Substitutions in a minibinder against an ester cyclase

The target was an ester cyclase from Halogeometricum borinquense.

Target sequence: MQTDTQYDPEQSRRNAEKIRRYHEITEGGLAAADEVLAEEVVVHGAFDGEETHGIEAFRERLTDIHDSFSGFSVEIHDIVAQADGGASRWTVSGTFEEPYDGIEPDGERKTNPGISMFRFEDGKIVEIWDREDTHSALQQMGAVPDDA

Starting binder sequence: DDEDEDVVVVDADDDDEDADEDFRESLERILRASEKRFEDSDDPEFQEERMKFLQKMYDNPSGAVVVFYKDR

A model of the two together, with the target as the first chain:
């Protein structure tokens, strides 16, 4: 494992902008994903805990989310970046209008906090770890009791 | 609340101890948020990678950039 991050603040600034752009792309305009993601990007975690490999798999997963949640948006709270990595803290929102993962929609706006961690190579994101509050997401979707 | 332009960009290249503190504070917010999400995960290898990732950045903020948005 690399033990020292290269001192390169200009690359760090570019990486921070790519993280901001990444979140913007997840809201729509998935065709532009190759501006920030490497072709063989690996994404870990998320709702089902499945990995995806490659930009096309990333686009497919986000398309499925957009098919079920309208007005999908990401509010960024923090971005940190260095020359080889970064992280973000955010809240996603969307209105649950079509069945998702076997759960019936209720037409209500959902919000869920989360974080992402990013690994960069050659100015592109090559690996992402996404995590959101899974219990809160299931509660809001009606998959688990509110009072448990 | 949202002066939309309450974005603070901090560059550790300024040799500024306040910039290092801002970077670490953002990492601490990310770490606290991640602890809840990762407690719901039963994947100890991922927990170990998360710790290494965030701790590495925390220990060496040189050349780092932080962007944070006021109270959102």
């Amino acid at each position: 494992m690399q033990t020292d991050t290269q001192y390169d603040p200009e690359q760090s600034r570019r990486n921070a902008e790519k993280i901001r752009r990444y979140h913007e792309i997840t809201e729509g305009g998935l065709a532009a994903a190759d501006e920030v993601l490497a072709e063989e990007v690996v994404v870990h975690g998320a709702f089902d805990g499945e990995e995806t490999h490659g930009i096309e798999a990333f686009r497919e997963r986000l398309t499925d989310i957009h098919d079920s949640f309208s007005g999908f948006s990401v509010e960024i709270h923090d971005i940190v970046a260095q020359a080889d990595g970064g992280a973000s803290r955010w809240t996603v929102s969307g209105t649950f209008e079509e069945p998702y993962d076997g759960i019936e929609p209720d037409g209500e706006r959902k919000t869920n906090p989360g974080i992402s961690m990013f690994r960069f190579e050659d100015g592109k994101i090559v690996e992402i770890w996404d995590r959101e509050d899974t219990h809160s997401a299931l509660q809001q979707m009606g998959a688990v009791p509110d009072d448990a | 609340d949202d002066e939309d332009e309450d974005v603070v960009v901090v560059d550790a290249d300024d040799d500024d101890e306040d910039a290092d503190e801002d970077f670490r504070e953002s990492l601490e917010r990310i770490l606290r948020a991640s602890e809840k999400r990762f407690e719901d995960s039963d994947d100890p290898e991922f927990q170990e990678e998360r710790m290494k990732f965030l701790q590495k950045m925390y220990d060496n903020p040189s050349g780092a950039v932080v962007v944070f948005y006021k109270d959102r």

All structures and binding effects here were computed rather than measured, and may be mistaken.

The first step, Ser34Leu, changed a serine in the binder's first helix that rested against target Ile115. The predicted effect was positive, and the substitution was kept. Leucine met the same isoleucine, and its larger hydrocarbon side chain probably covered that nonpolar surface better. Other contacts shifted too, including the loss of a salt bridge from binder Lys56 to target Asp84.

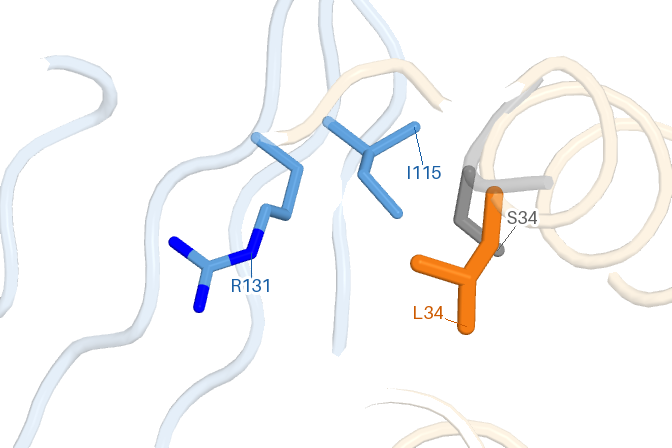
Ser34Leu, with the old side chain in gray, the new one in orange, and target Ile115 and Arg131 in blue. Dashes in these pictures mark polar contacts in a single prediction; some don't hold up in repeat predictions, and the text doesn't count them.

Arg29Gln replaced an arginine in the same helix that formed a salt bridge with target Asp78 while lying against the like-charged target Arg89. The design ranked lower, so the arginine stayed. Glutamine hydrogen-bonded to Arg89 but gave up the salt bridge, suggesting that pairing with Asp78 mattered more than relieving the repulsion.

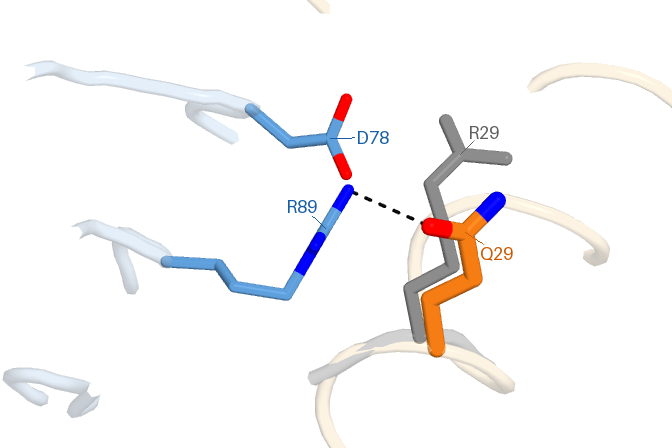
Arg29Gln beside target Asp78 and Arg89.

Farther along the helix, Glu39Lys altered a residue with backbone hydrogen bonds to target Glu132 and Thr134. The ranking was essentially unchanged, and the substitution was dropped. Lysine found no lasting partner on the target, so those bonds may have contributed little.

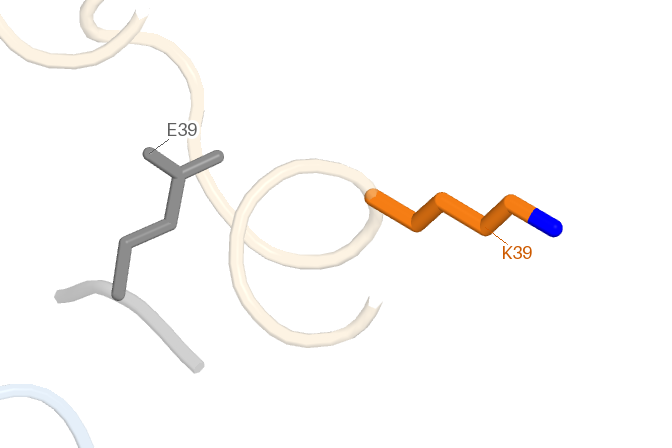
Glu39Lys, with the old binder overlaid on the new pose and no target residue near enough to draw.

Next door, Asp40Thr replaced an aspartate that only grazed target Asp48 and Thr134. It ranked level with the best design so far and was not kept. Threonine settled against target Ala46 and Arg131 and hydrogen-bonded to the arginine, but the added contacts brought no evident advantage.

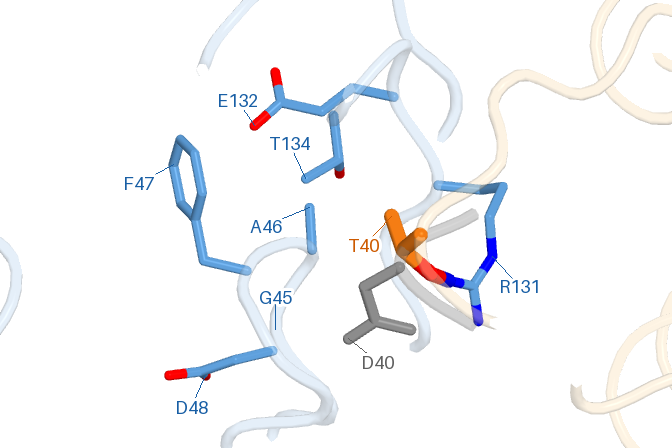
Asp40Thr among target residues including Ala46, Asp48, Arg131 and Thr134.

Tyr69Phe lay in the binder's second strand, where tyrosine touched target Ile76 and His77 and paired with the His77 backbone. The predicted effect was neutral, and tyrosine remained. Phenylalanine preserved these contacts, which suggested that the hydroxyl was dispensable.

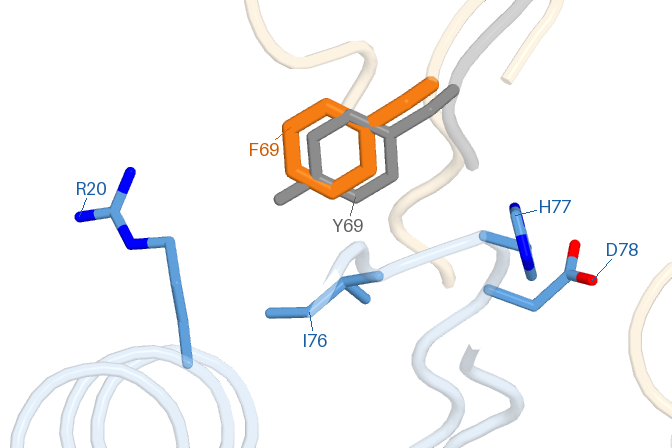
Tyr69Phe with target Arg20, Ile76, His77 and Asp78.

At the binder's C-terminus, Arg72Asn removed an arginine that made a salt bridge with target Glu75 and a backbone hydrogen bond with target His77. The design ranked about the same and was set aside. Asparagine simply leaned on His77. A salt bridge at a chain end may be worth little, since such ends are often mobile and well solvated.

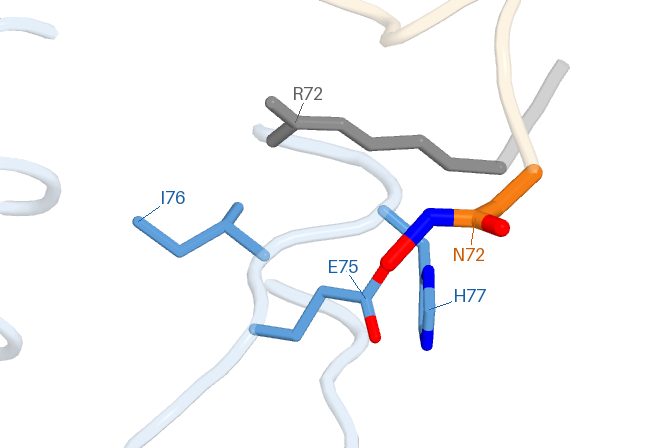
Arg72Asn near target Glu75, Ile76 and His77.

Glu39Gln returned to the binder glutamate that had backbone hydrogen bonds with target Glu132 and Thr134. Predicted binding hardly moved, and glutamate stayed. Like lysine, the uncharged glutamine held no persistent contact with the target.

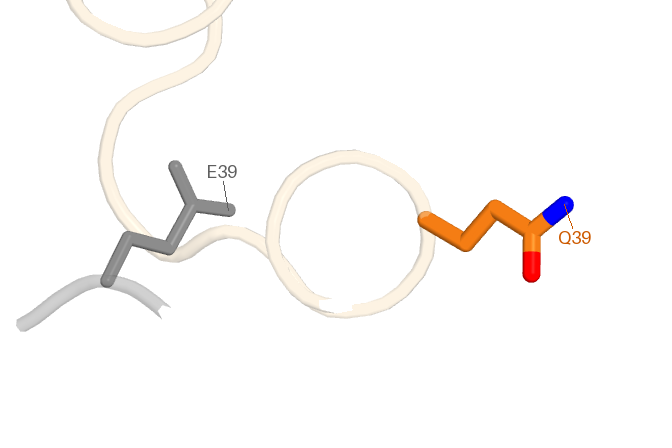
Glu39Gln, with the old binder superimposed on the new pose and no target residue within drawing range.

Asp40Ser put a small, uncharged side chain where the binder's aspartate brushed target Asp48 and Thr134. This made no clear difference to the ranking and was not carried forward. Serine only skimmed Thr134, consistent with a position at the rim of the interface.

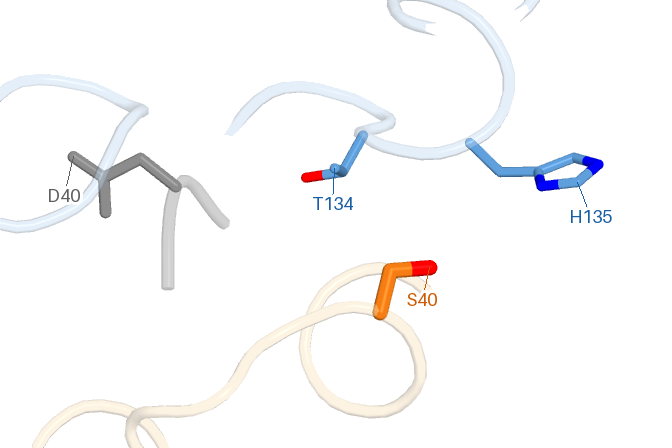
Asp40Ser near target Thr134 and His135, with the old binder overlaid on the new pose.

In the binder's second helix, Phe53Tyr added a hydroxyl to a ring that sat against target Met117. The substitution was predicted to weaken binding and was discarded. Tyrosine hydrogen-bonded to the backbone of target Gly86 and Phe118 but no longer packed against Met117. The new bonds probably failed to repay the lost packing and the cost of stripping water from the hydroxyl.

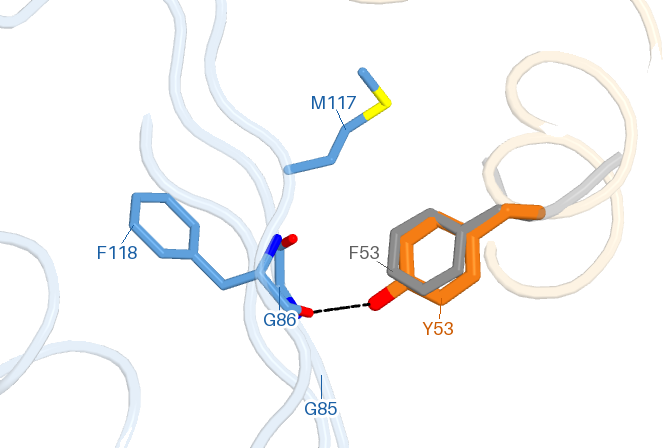
Phe53Tyr with target Gly85, Gly86, Met117 and Phe118.

Glu39Asp kept the charge but shortened the binder residue that bonded to target Glu132 and Thr134. It ranked alongside the best design so far, which stood. Aspartate made no stable target contact. Positive, neutral and negative replacements had now behaved alike, so this side chain appeared to matter little.

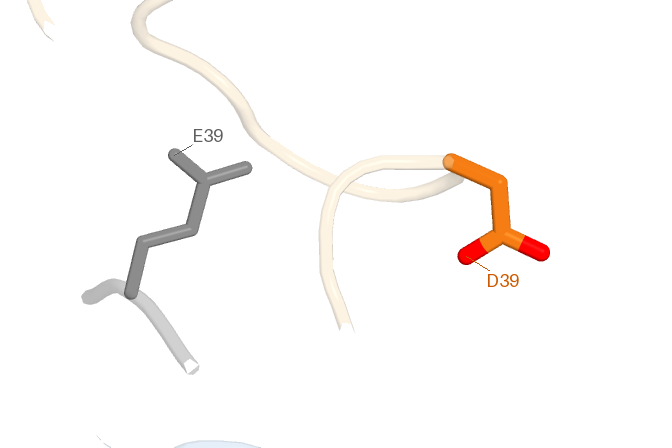
Glu39Asp, with the old binder laid over the new pose and no target residue close enough to show.

Val66Ser exchanged a valine in the binder's second strand, in contact with target Val80, for a smaller polar residue. The result was expected to be a stronger binder and became the best design so far, with Leu34 retained. Serine itself only grazed target Ile79 and Val80, but binder Leu27, Arg29 and Val67 gained packing against target Val80, Asp78 and Ile79, respectively. Removing bulk may have let the helix and strand settle more closely on the target.

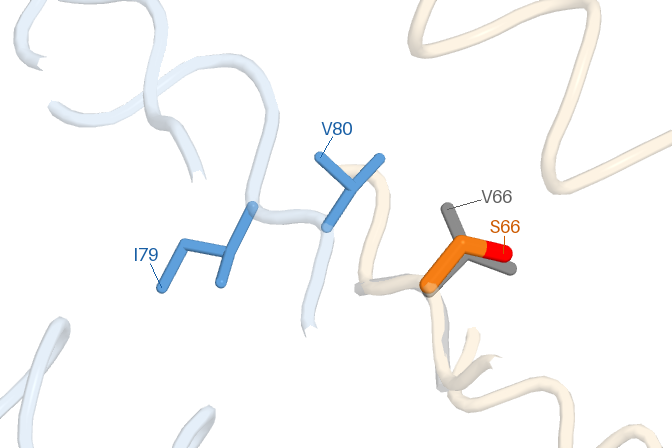
Val66Ser beside target Ile79 and Val80.

The next step was Ser26Ala+Val67Ile. Binder Ser26, in the first helix, touched and hydrogen-bonded to target Asp78, while binder Val67 lay against target Ile79 and paired with its backbone. The predicted effect was negative, and neither substitution was kept. Alanine still touched Asp78 without the hydrogen bond, isoleucine held the backbone pairing without the packing, and binder Phe68 lost contact with Asp78. The missing hydrogen bond was a plausible cause, but this step could not separate the two changes.

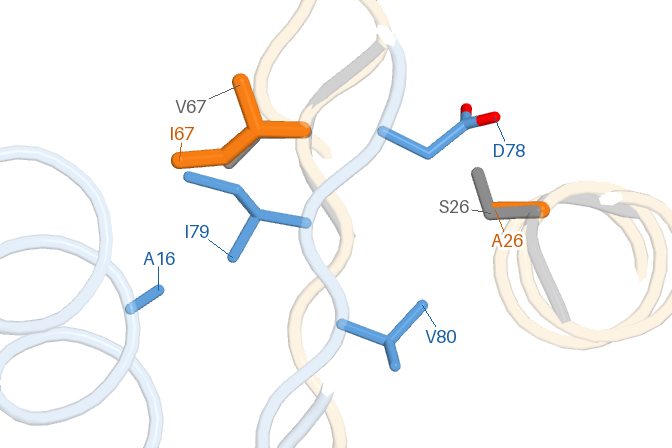
Ser26Ala+Val67Ile with target Ala16, Asp78, Ile79 and Val80.

Arg37Ile+Arg50Asp removed an arginine from each binder helix. Arg37 had lain against target Pro113, Glu132 and Asp133 and hydrogen-bonded to the proline's backbone, while Arg50 had touched target Met117 and Trp129. The pair ranked higher, and both were carried forward. Ile37 fitted against target Gly114, Arg131, Glu132 and Asp133. Asp50 kept the Met117 contact and formed a salt bridge with Arg131, and binder Phe53 took over from binder Phe46 against Trp129. Offering Arg131 an opposite charge and a nonpolar neighbor probably helped, though neither substitution was tested alone.

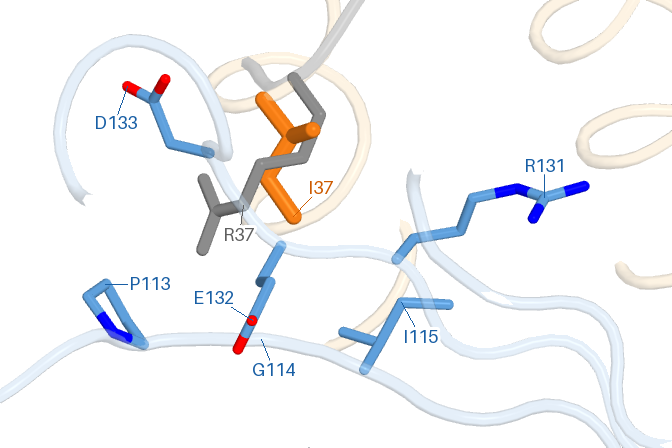
Arg37Ile with target Pro113, Gly114, Ile115, Arg131, Glu132 and Asp133.

Arg32Asp reversed the charge of a residue in the binder's first helix that had no regular target partner. Predicted binding was much the same, so arginine remained. Aspartate also stayed clear of the target, which likely explained the indifference.

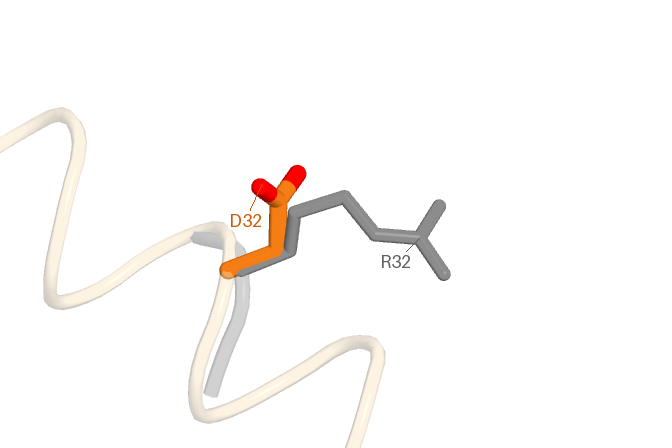
Arg32Asp, with no target residue near enough to draw.

Val67Ile was then tried alone, at the binder valine that paired with the backbone of target Ile79. The predicted effect was neutral, and valine stayed. Isoleucine kept the pairing and added side-chain contact with Ile79. This pointed to Ser26Ala as the likelier cause of the earlier setback, although the surrounding design had changed in between.

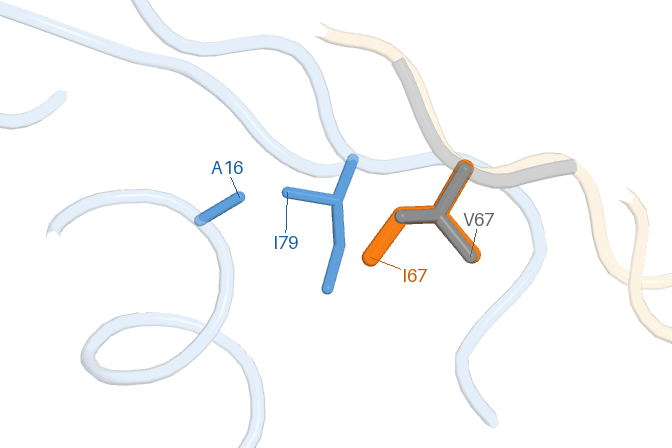
Val67Ile near target Ala16 and Ile79.

Leu27Phe enlarged a leucine in the binder's first helix that rested on target Val80. The variant was expected to be a weaker binder and was dropped. The ring made only glancing contact with Val80, while binder Phe23 lost its contact with target Gln82 and binder Phe68 with target Asp78. The rigid ring probably fitted poorly and disturbed its neighbors.

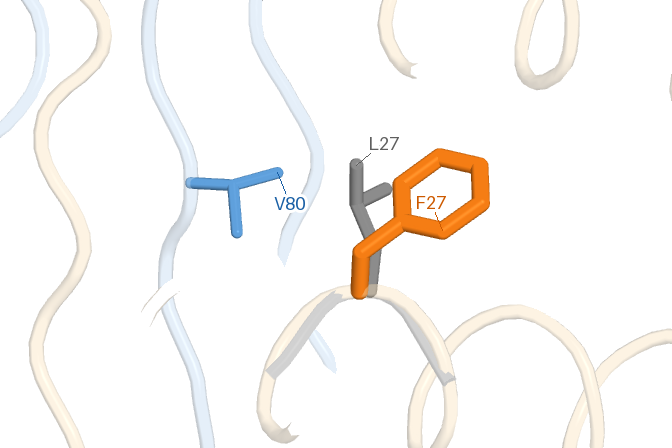
Leu27Phe beside target Val80.

Met57Leu+Gly63Asn changed a methionine in the binder's second helix that touched target Val80 and Gly86, and a loop glycine with a backbone hydrogen bond to target Ser12. The design ranked lower, and neither change was kept. Leucine left Val80 to lie against target Gln82, Gly85 and Gly86, with a backbone hydrogen bond to Gln82, which binder Phe23 no longer touched. Asparagine retained the Ser12 bond and reached target Tyr7. Either reduced cover of Val80 or the loss of glycine's backbone freedom could have been responsible.

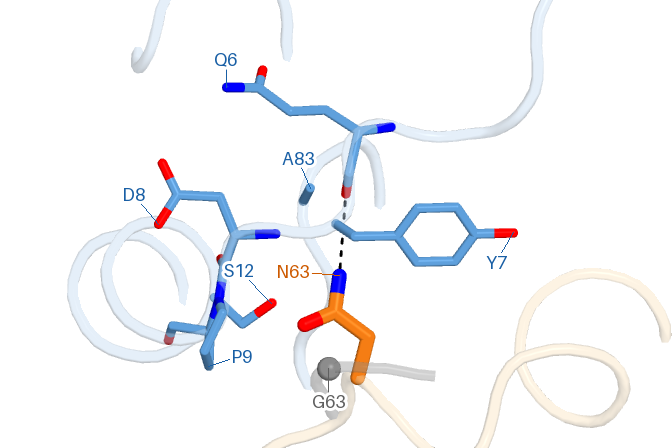
Gly63Asn among target residues including Tyr7, Pro9, Ser12 and Ala83.

The best design overall carried Ser34Leu+Arg37Ile+Arg50Asp+Val66Ser. It ranked far higher than the starting design, and its interface was predicted with confidence.

Final binder sequence: DDEDEDVVVVDADDDDEDADEDFRESLERILRALEKIFEDSDDPEFQEEDMKFLQKMYDNPSGAVSVFYKDR

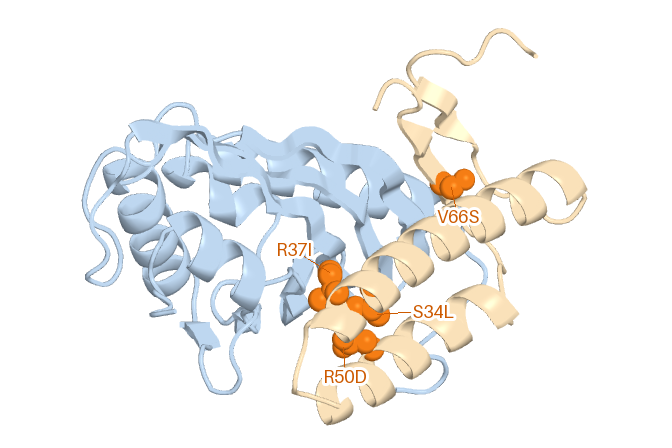
The final complex, with the target in pale blue, the binder in pale orange and the side chains that differ from the start as orange spheres.

Taken together, the predictions favored a binder that paired a strand with the target and covered the adjoining sheet with helices. Binder Val65, Val67 and Tyr69 supplied backbone pairing with target Ala81, Ile79 and His77. Nonpolar side chains suited the sheet: binder Phe23, Leu27, Ile30 and Met57 around target Val80, binder Ile30 and Leu34 on target Ile115, and binder Phe53 and Leu54 on target Met117. Target Asp78 was best served by the positive charge of binder Arg29 and probably the hydroxyl of binder Ser26. Near target Arg131, the predictions favored the binder's nonpolar Ile37 and acidic Asp50 as a pair, and at binder position 66 they preferred a small serine to valine.

The binder changes to avoid, by the same predictions, were neutralizing Arg29, placing a bulky ring at position 27, adding a hydroxyl to Phe53, and the combinations Ser26Ala+Val67Ile and Met57Leu+Gly63Asn. Binder positions 32, 39, 40 and 72 tolerated the substitutions tried but offered no predicted gain.